The starting design is a 68-residue minibinder modelled against a beta-lactamase from Campylobacter. All structures and binding outcomes here are computed predictions, not laboratory measurements.

Target sequence: MKKMILFLLVLMNLAFSSEELTQAQVEYVEKECENGNLKYCTLIGEYYYLYGGIKIDYKKARYYFEKVCKIGEVAQKDESFIESCGNLGNIYYSGLGTTKNYKKAFKLYEMVCNAGSAIACSNMGLMYQNGKGVKKDVAKGLSYMRKACDVGDWNGCRNFAAYHYGHGNKNEAAPYFKKACELGRLDSSTQSNPNYKSLWQMTCSMYDVLK

Starting design: MESAEEQAEPLIEKFFESDDRDDDDPGYFPIKLEIIKELFDRFKSDTPATARLLARALRRLNPPQPFR

Here is the predicted structure of the unmutated complex.
Amino acid sequence: MKKMILFLLVLMNLAFSSEELTQAQVEYVEKECENGNLKYCTLIGEYYYLYGGIKIDYKKARYYFEKVCKIGEVAQKDESFIESCGNLGNIYYSGLGTTKNYKKAFKLYEMVCNAGSAIACSNMGLMYQNGKGVKKDVAKGLSYMRKACDVGDWNGCRNFAAYHYGHGNKNEAAPYFKKACELGRLDSSTQSNPNYKSLWQMTCSMYDVLK
Amino acid sequence: MESAEEQAEPLIEKFFESDDRDDDDPGYFPIKLEIIKELFDRFKSDTPATARLLARALRRLNPPQPFR
């Protein structure tokens, strides 16, 4: 009961406020991670990666994400693997608290995309489109964007549709702009972030032009 | 007289003339987004050329997304 209540309080604090975890809460979650409870490793990794204002610590985030990612390399996909390995990919892609490493980021995104992450598939599509960590290949990039769209990433749909419309293929583009608008409307992360919501709104406007 | 496409294209090309920058850096996405929003506000006419140009810009906006 105490462990469940403390876990729920940590989740509520992270989900509903930008307040820092108390030192006691941090120590509890770190201890549970070190005792082998991988969901706590993902949780504290996310805390150091996204939350806490001055408590953001990309080296610590990397440490905890690596613990989960290494175990998940041989296990069935779950949300902890996808979150931790995917965010570890972001860390290497952007050089957050480490040297930027596109090849390592690509390998991580590939594992996570194959595990069913739409976001990771989109990231691979971008890396091919821009020649980062792999030889530039726009056609392969589009293939990954379509794959991301098919598994539910509205940004993959948007990228794919925008490429085709920009090249005069409006009949190919229209259904993907529609799907991007529909998927983004249902995506709570997009709707709660003003910048992502603006991108989504512009995407819907493109479908209005095409119909 | 300059078309909407002729006015918009230099602004869009300015933001996408180099992929040397880290386009996925969280600090750069809001900046790119604001400029593309301004282009949408100025050039959201239904002309096919303007719409295709805005589609190219929209393709290049790639939000940094944490995995959750």

The binder's second helix rests on the target stretch from Asn195 to Met206, and its third lies along target Arg158 to Gly166. Its tail forms backbone hydrogen bonds with the target and tucks Phe67 among target residues including Tyr109, Val112 and Ile119. Each design below is made from the template, meaning the best design so far, and compared with it.

## Design 1

Problem: Is Gln65Arg a neutral change for predicted binding?

Solution: No, it is beneficial, and this design becomes the template. Like glutamine, the tail's new arginine touches target Ile119 and hydrogen-bonds through its backbone to target Asn90. It also reaches target Asn155 and Tyr196 and forms a salt bridge with target Asp153, a charge pairing that probably explains the gain.

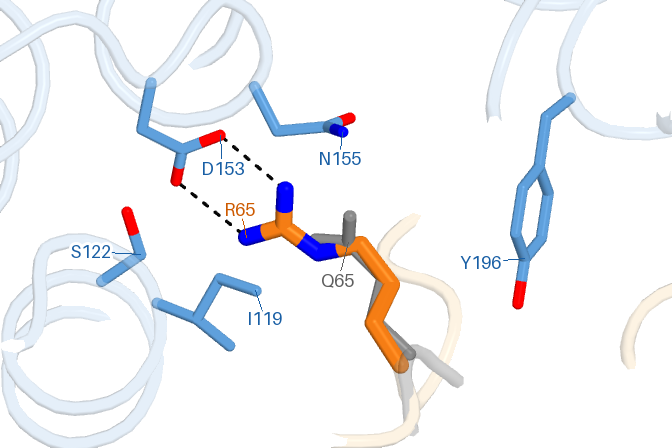
Gln65Arg, with the old side chain gray, the new one orange, and target residues including Ile119, Asp153 and Asn155 blue. Here and below, any dashes link polar atoms that lie close in one sampled model; a bond that most other predictions lack is treated as absent in the text.

## Design 2

Problem: How would Arg52Ile/Leu61Phe change the interaction with the target?

Solution: It is predicted to weaken it. In the template, Arg52 lies against target Tyr165 and Gly166, and Leu61 against target Leu199. The variant cannot be placed reliably, so contacts do not reveal which mutation is responsible.

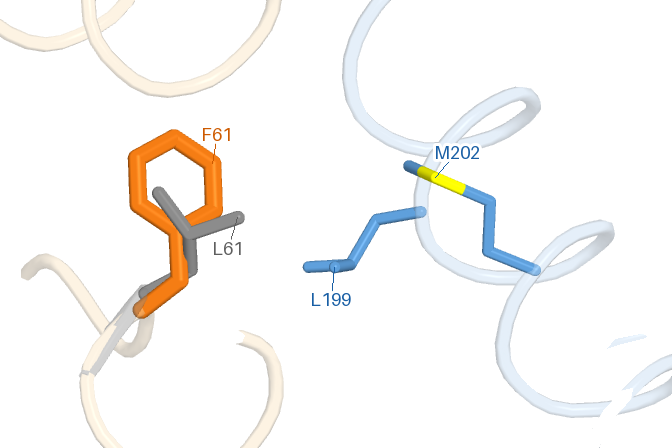
Leu61Phe beside target Leu199 and Met202.

## Design 3

Problem: Is Arg52Trp/Arg68Glu an upgrade over the template?

Solution: No, it is a large predicted downgrade, with no dependable binding geometry. Bulky tryptophan may fit poorly beside target Tyr165. Binder Arg68 hydrogen-bonds to target Tyr51, and a glutamate there might be repelled by nearby target Glu46. Neither mutation is tested alone.

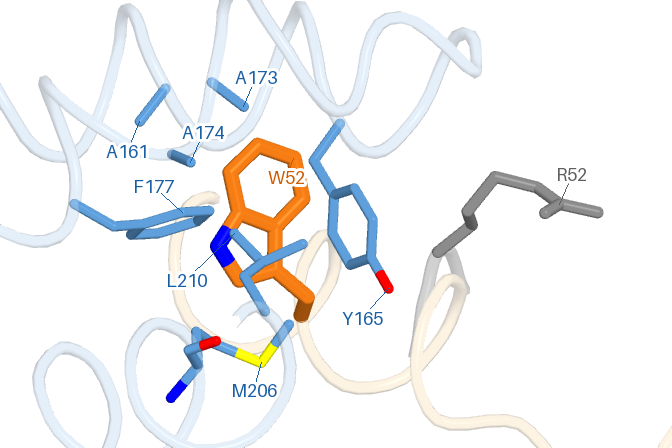
Arg52Trp, laid onto the earlier design's pose, near target Tyr165, Phe177 and Met206.

## Design 4

Problem: Does predicted binding survive Pro66Val intact?

Solution: Yes, and it improves, so Val66 joins the template. Proline at this tail position touches target Leu50, whereas valine covers target Tyr49 too, plausibly burying more nonpolar surface. Binder Arg68 also gains a salt bridge with target Glu46, while binder Pro26 leaves target Leu96.

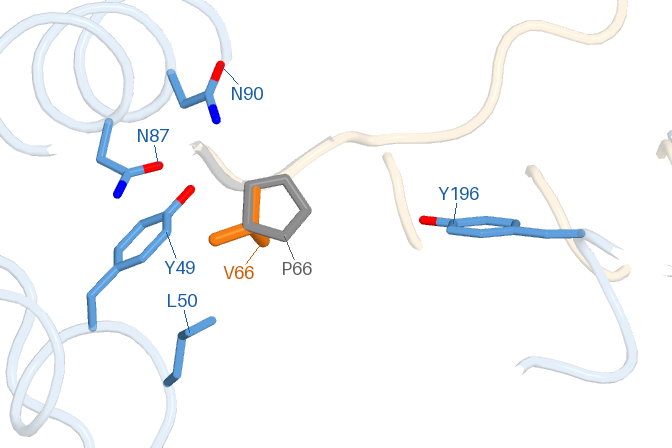
Pro66Val beside target Tyr49 and Leu50.

## Design 5

Problem: After Arg59Ser/Leu61Ile, does the binder hold the target more or less tightly?

Solution: More tightly, the prediction suggests, and both mutations are kept. In the third helix, Ser59 trades arginine's hydrogen bond to target Gln129 for a backbone bond to target Asn159, staying against target Ala162 and Tyr163. Binder Ile61 keeps the backbone bond to target Arg158 but loses contact with target Leu199. The smaller serine may let the helix settle better, though the credit cannot be divided.

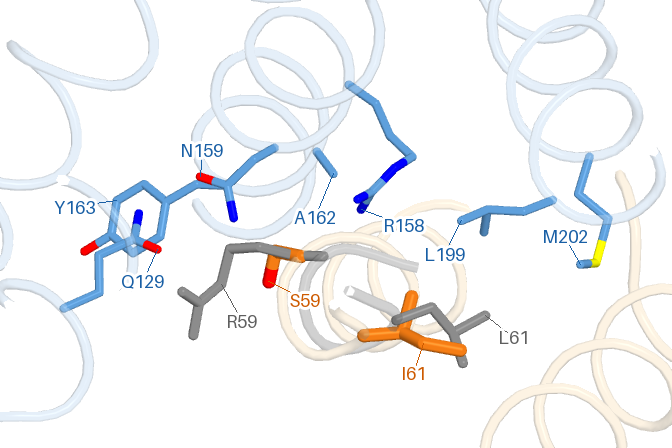
Arg59Ser/Leu61Ile among target Gln129, Arg158, Asn159, Tyr163 and Leu199.

## Design 6

Problem: Does the binder attach better after Leu33Glu?

Solution: No, it is predicted to attach far less well. Leucine in the second helix nestles against target Asn195 and Leu199. Glutamate instead touches target Met202 and hydrogen-bonds to target Ser198, which probably cannot repay the cost of putting a charge on a largely nonpolar patch.

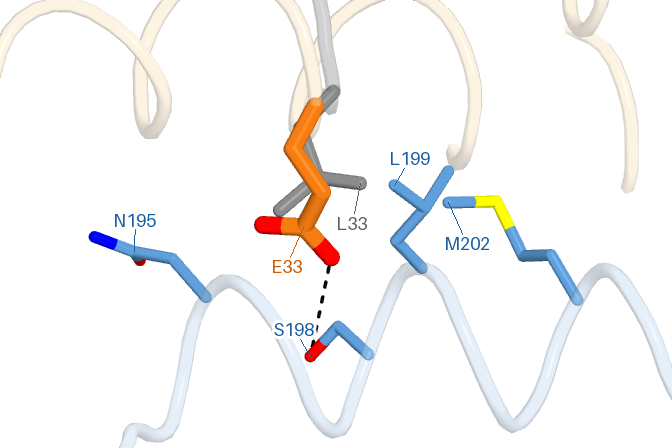
Leu33Glu facing target Asn195, Ser198, Leu199 and Met202.

## Design 7

Problem: Is Asp20Glu neutral as far as predicted binding goes?

Solution: Yes, and the template keeps Asp20. This first-helix residue has no consistent target contact, and the longer glutamate, with the same charge, only grazes target Lys132.

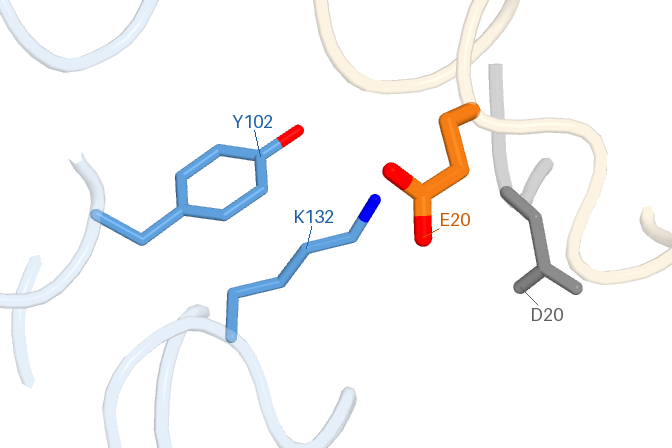
Asp20Glu near target Tyr102 and Lys132, with the old binder laid onto the new pose.

## Design 8

Problem: What would Phe29Tyr/Phe67Asp do to the interaction?

Solution: It is expected to weaken it greatly, and the variant's placement is uncertain. Binder Phe67 fills the pocket lined by target Glu83, Tyr109, Val112 and Ile119, where aspartate would offer little bulk and bring like charges together. That is a likely cause, but the hydroxyl added to binder Phe29, which meets target Tyr196 and Leu199, could also contribute.

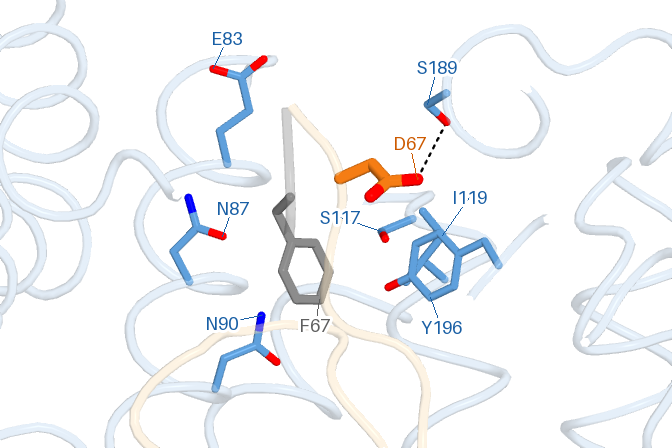
Phe67Asp among target Glu83, Asn87, Asn90 and Ile119.

## Design 9

Problem: Is Asp23Glu an upgrade for predicted binding?

Solution: No, it is a sideways move, and Asp23 stays. Either acid hydrogen-bonds from the first helix to target Asn130, so the extra length appears to add nothing.

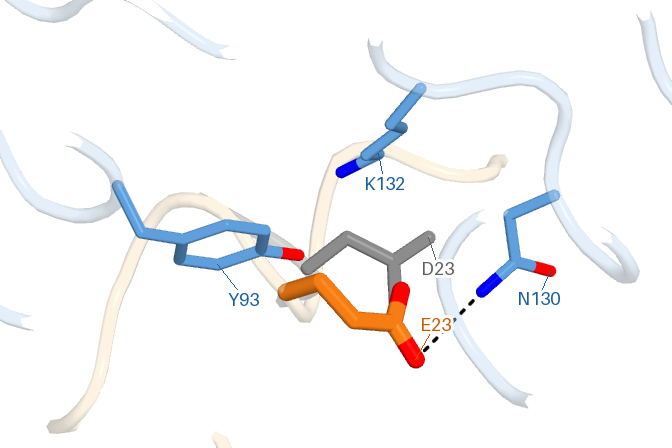
Asp23Glu near target Tyr93, Asn130 and Lys132.

## Design 10

Problem: Does modelled binding come through Pro30Thr/Ile61Tyr intact?

Solution: No, it weakens sharply. Binder Pro30 only brushes target Asn195, and threonine makes no lasting contact. Binder Tyr61 keeps the backbone bond to target Arg158 and reaches target Leu199, while binder Phe29 loses both Leu199 and target Tyr196. The new ring may displace Phe29, or removing proline may reshape the second helix.

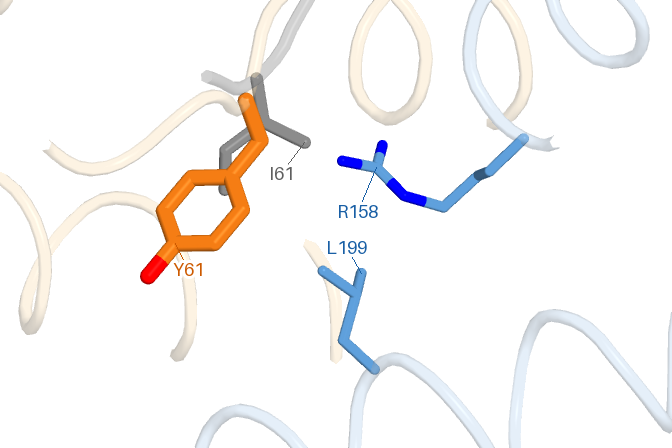
Ile61Tyr beside target Arg158 and Leu199.

## Design 11

Problem: After Asp24Gly/Val66Pro, is the target bound more or less avidly?

Solution: Less avidly, by prediction. Binder Asp24 forms salt bridges with target Lys100 and Lys132 and a hydrogen bond with target Tyr102, whereas glycine merely skims target Tyr93 and Ser94. Restoring Pro66 gives up target Tyr49 and reverses the mutation favored in Design 4. Both losses plausibly matter.

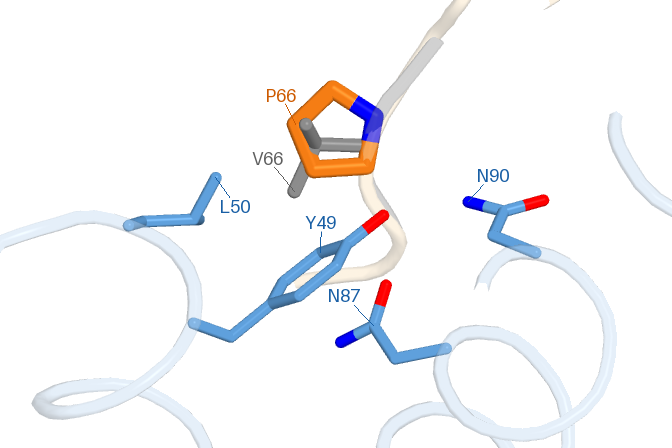
Val66Pro beside target Tyr49 and Leu50.

## Design 12

Problem: Does Ile36Thr make the binder attach better than before?

Solution: No, predicted attachment is about the same, and the template is unchanged. Both residues reach target Met202 from the second helix, so a smaller, more polar side chain seems tolerable here.

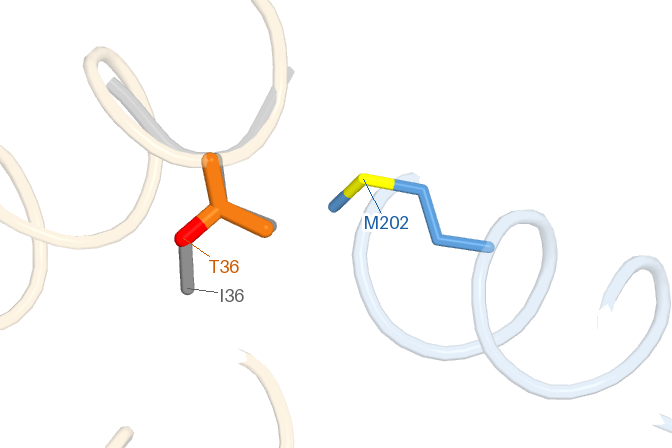
Ile36Thr against target Met202.

## Design 13

Problem: Is Ile36Leu/Phe43Leu a neutral change?

Solution: No, it is predicted to benefit binding, and both mutations enter the template. Binder Leu36 meets target Met202 as isoleucine does, and position 43, further along the helix, has no regular target contact before or after. The contacts leave this gain unexplained.

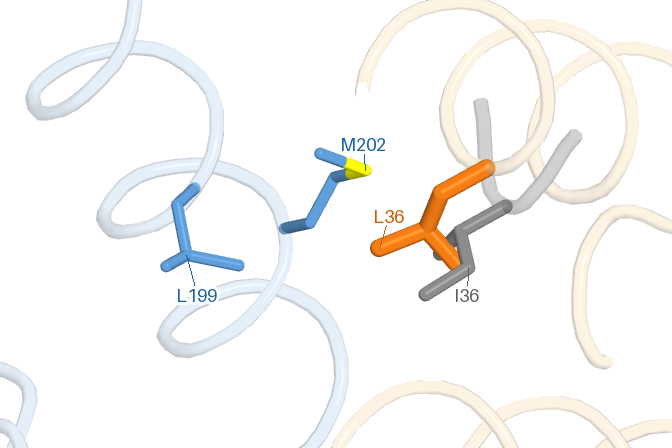
Ile36Leu near target Leu199 and Met202.

## Design 14

Problem: How would Phe29Asn change the modelled interaction?

Solution: It would weaken it. The phenylalanine ring rests on target Tyr196 and Leu199, while the small, polar asparagine holds neither. Binder Asn62 gains hydrogen bonds to target Arg158 and Asn159, but these apparently cannot offset the lost packing and the loss of several polar contacts from binder Asp23 and Asp24.

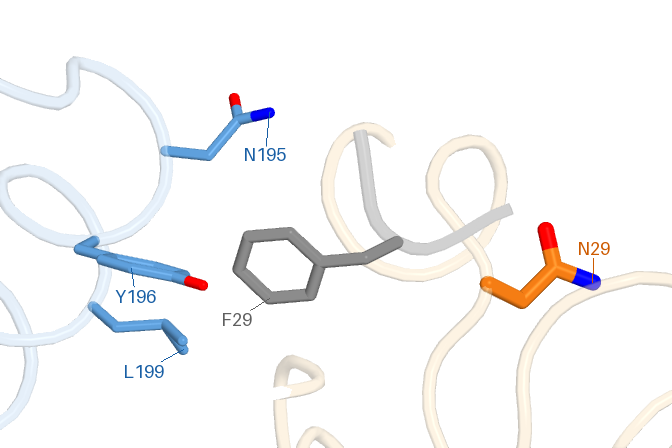
Phe29Asn near target Asn195, Tyr196 and Leu199.

## Design 15

Problem: Is Leu54Asp/Ser59Pro a step up from the template?

Solution: No, it is a large step down in predicted binding, with no trustworthy placement. Binder Leu54 only lightly touches target Met206, but a charge there might disturb the fold. Proline could distort the third helix where Ser59 bonds through its backbone to target Asn159. Either or both may be responsible.

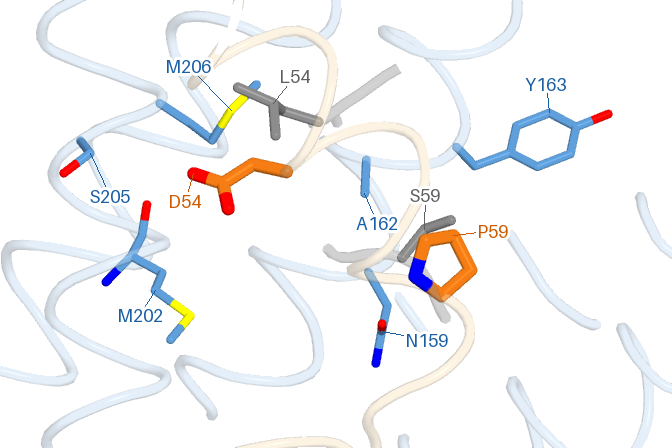
Leu54Asp/Ser59Pro near target Asn159, Ala162, Tyr163 and Met206.

## What this target wants

The best design overall is Design 13, carrying Ile36Leu/Phe43Leu/Arg59Ser/Leu61Ile/Gln65Arg/Pro66Val. It is predicted to bind far better than the start, through a confidently modelled interface.

Final design: MESAEEQAEPLIEKFFESDDRDDDDPGYFPIKLEILKELFDRLKSDTPATARLLARALSRINPPRVFR

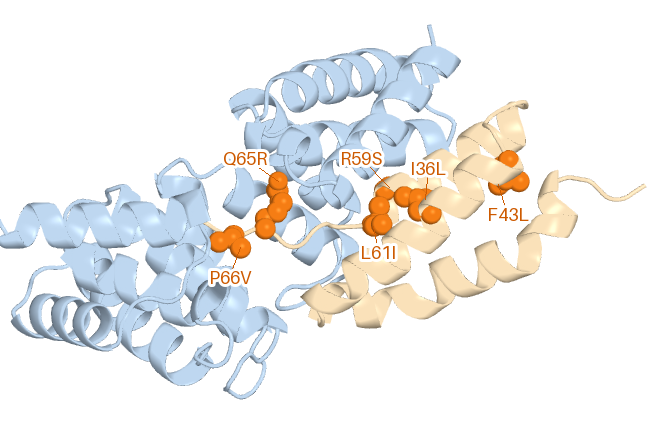
The final complex, with the target pale blue, the binder pale orange and side chains that differ from the start as orange spheres.

In the binder's tail, the predictions favor a positive Arg65 opposite target Asp153 and a nonpolar Val66 on target Tyr49 and Leu50, each supported by a single mutation. The modelled contacts also argue for keeping aromatic Phe67 in its pocket and Arg68 beside target Glu46.

In the second helix, they favor hydrophobic Phe29 and Leu33 around target Leu199, while position 36 is more tolerant. Ser59 and Ile61 are favored as a pair, with backbone bonds to target Asn159 and Arg158, and so is the pair Leu36 and Leu43. Acidic residues at binder positions 23 and 24 complement target Lys100 and Lys132.

The predictions most clearly disfavor asparagine at binder position 29 and glutamate at 33. On weaker evidence from paired mutations, they also discourage aromatic rings at 61, bulky hydrophobic residues at 52, acids at 54, 67 or 68, and proline at 59.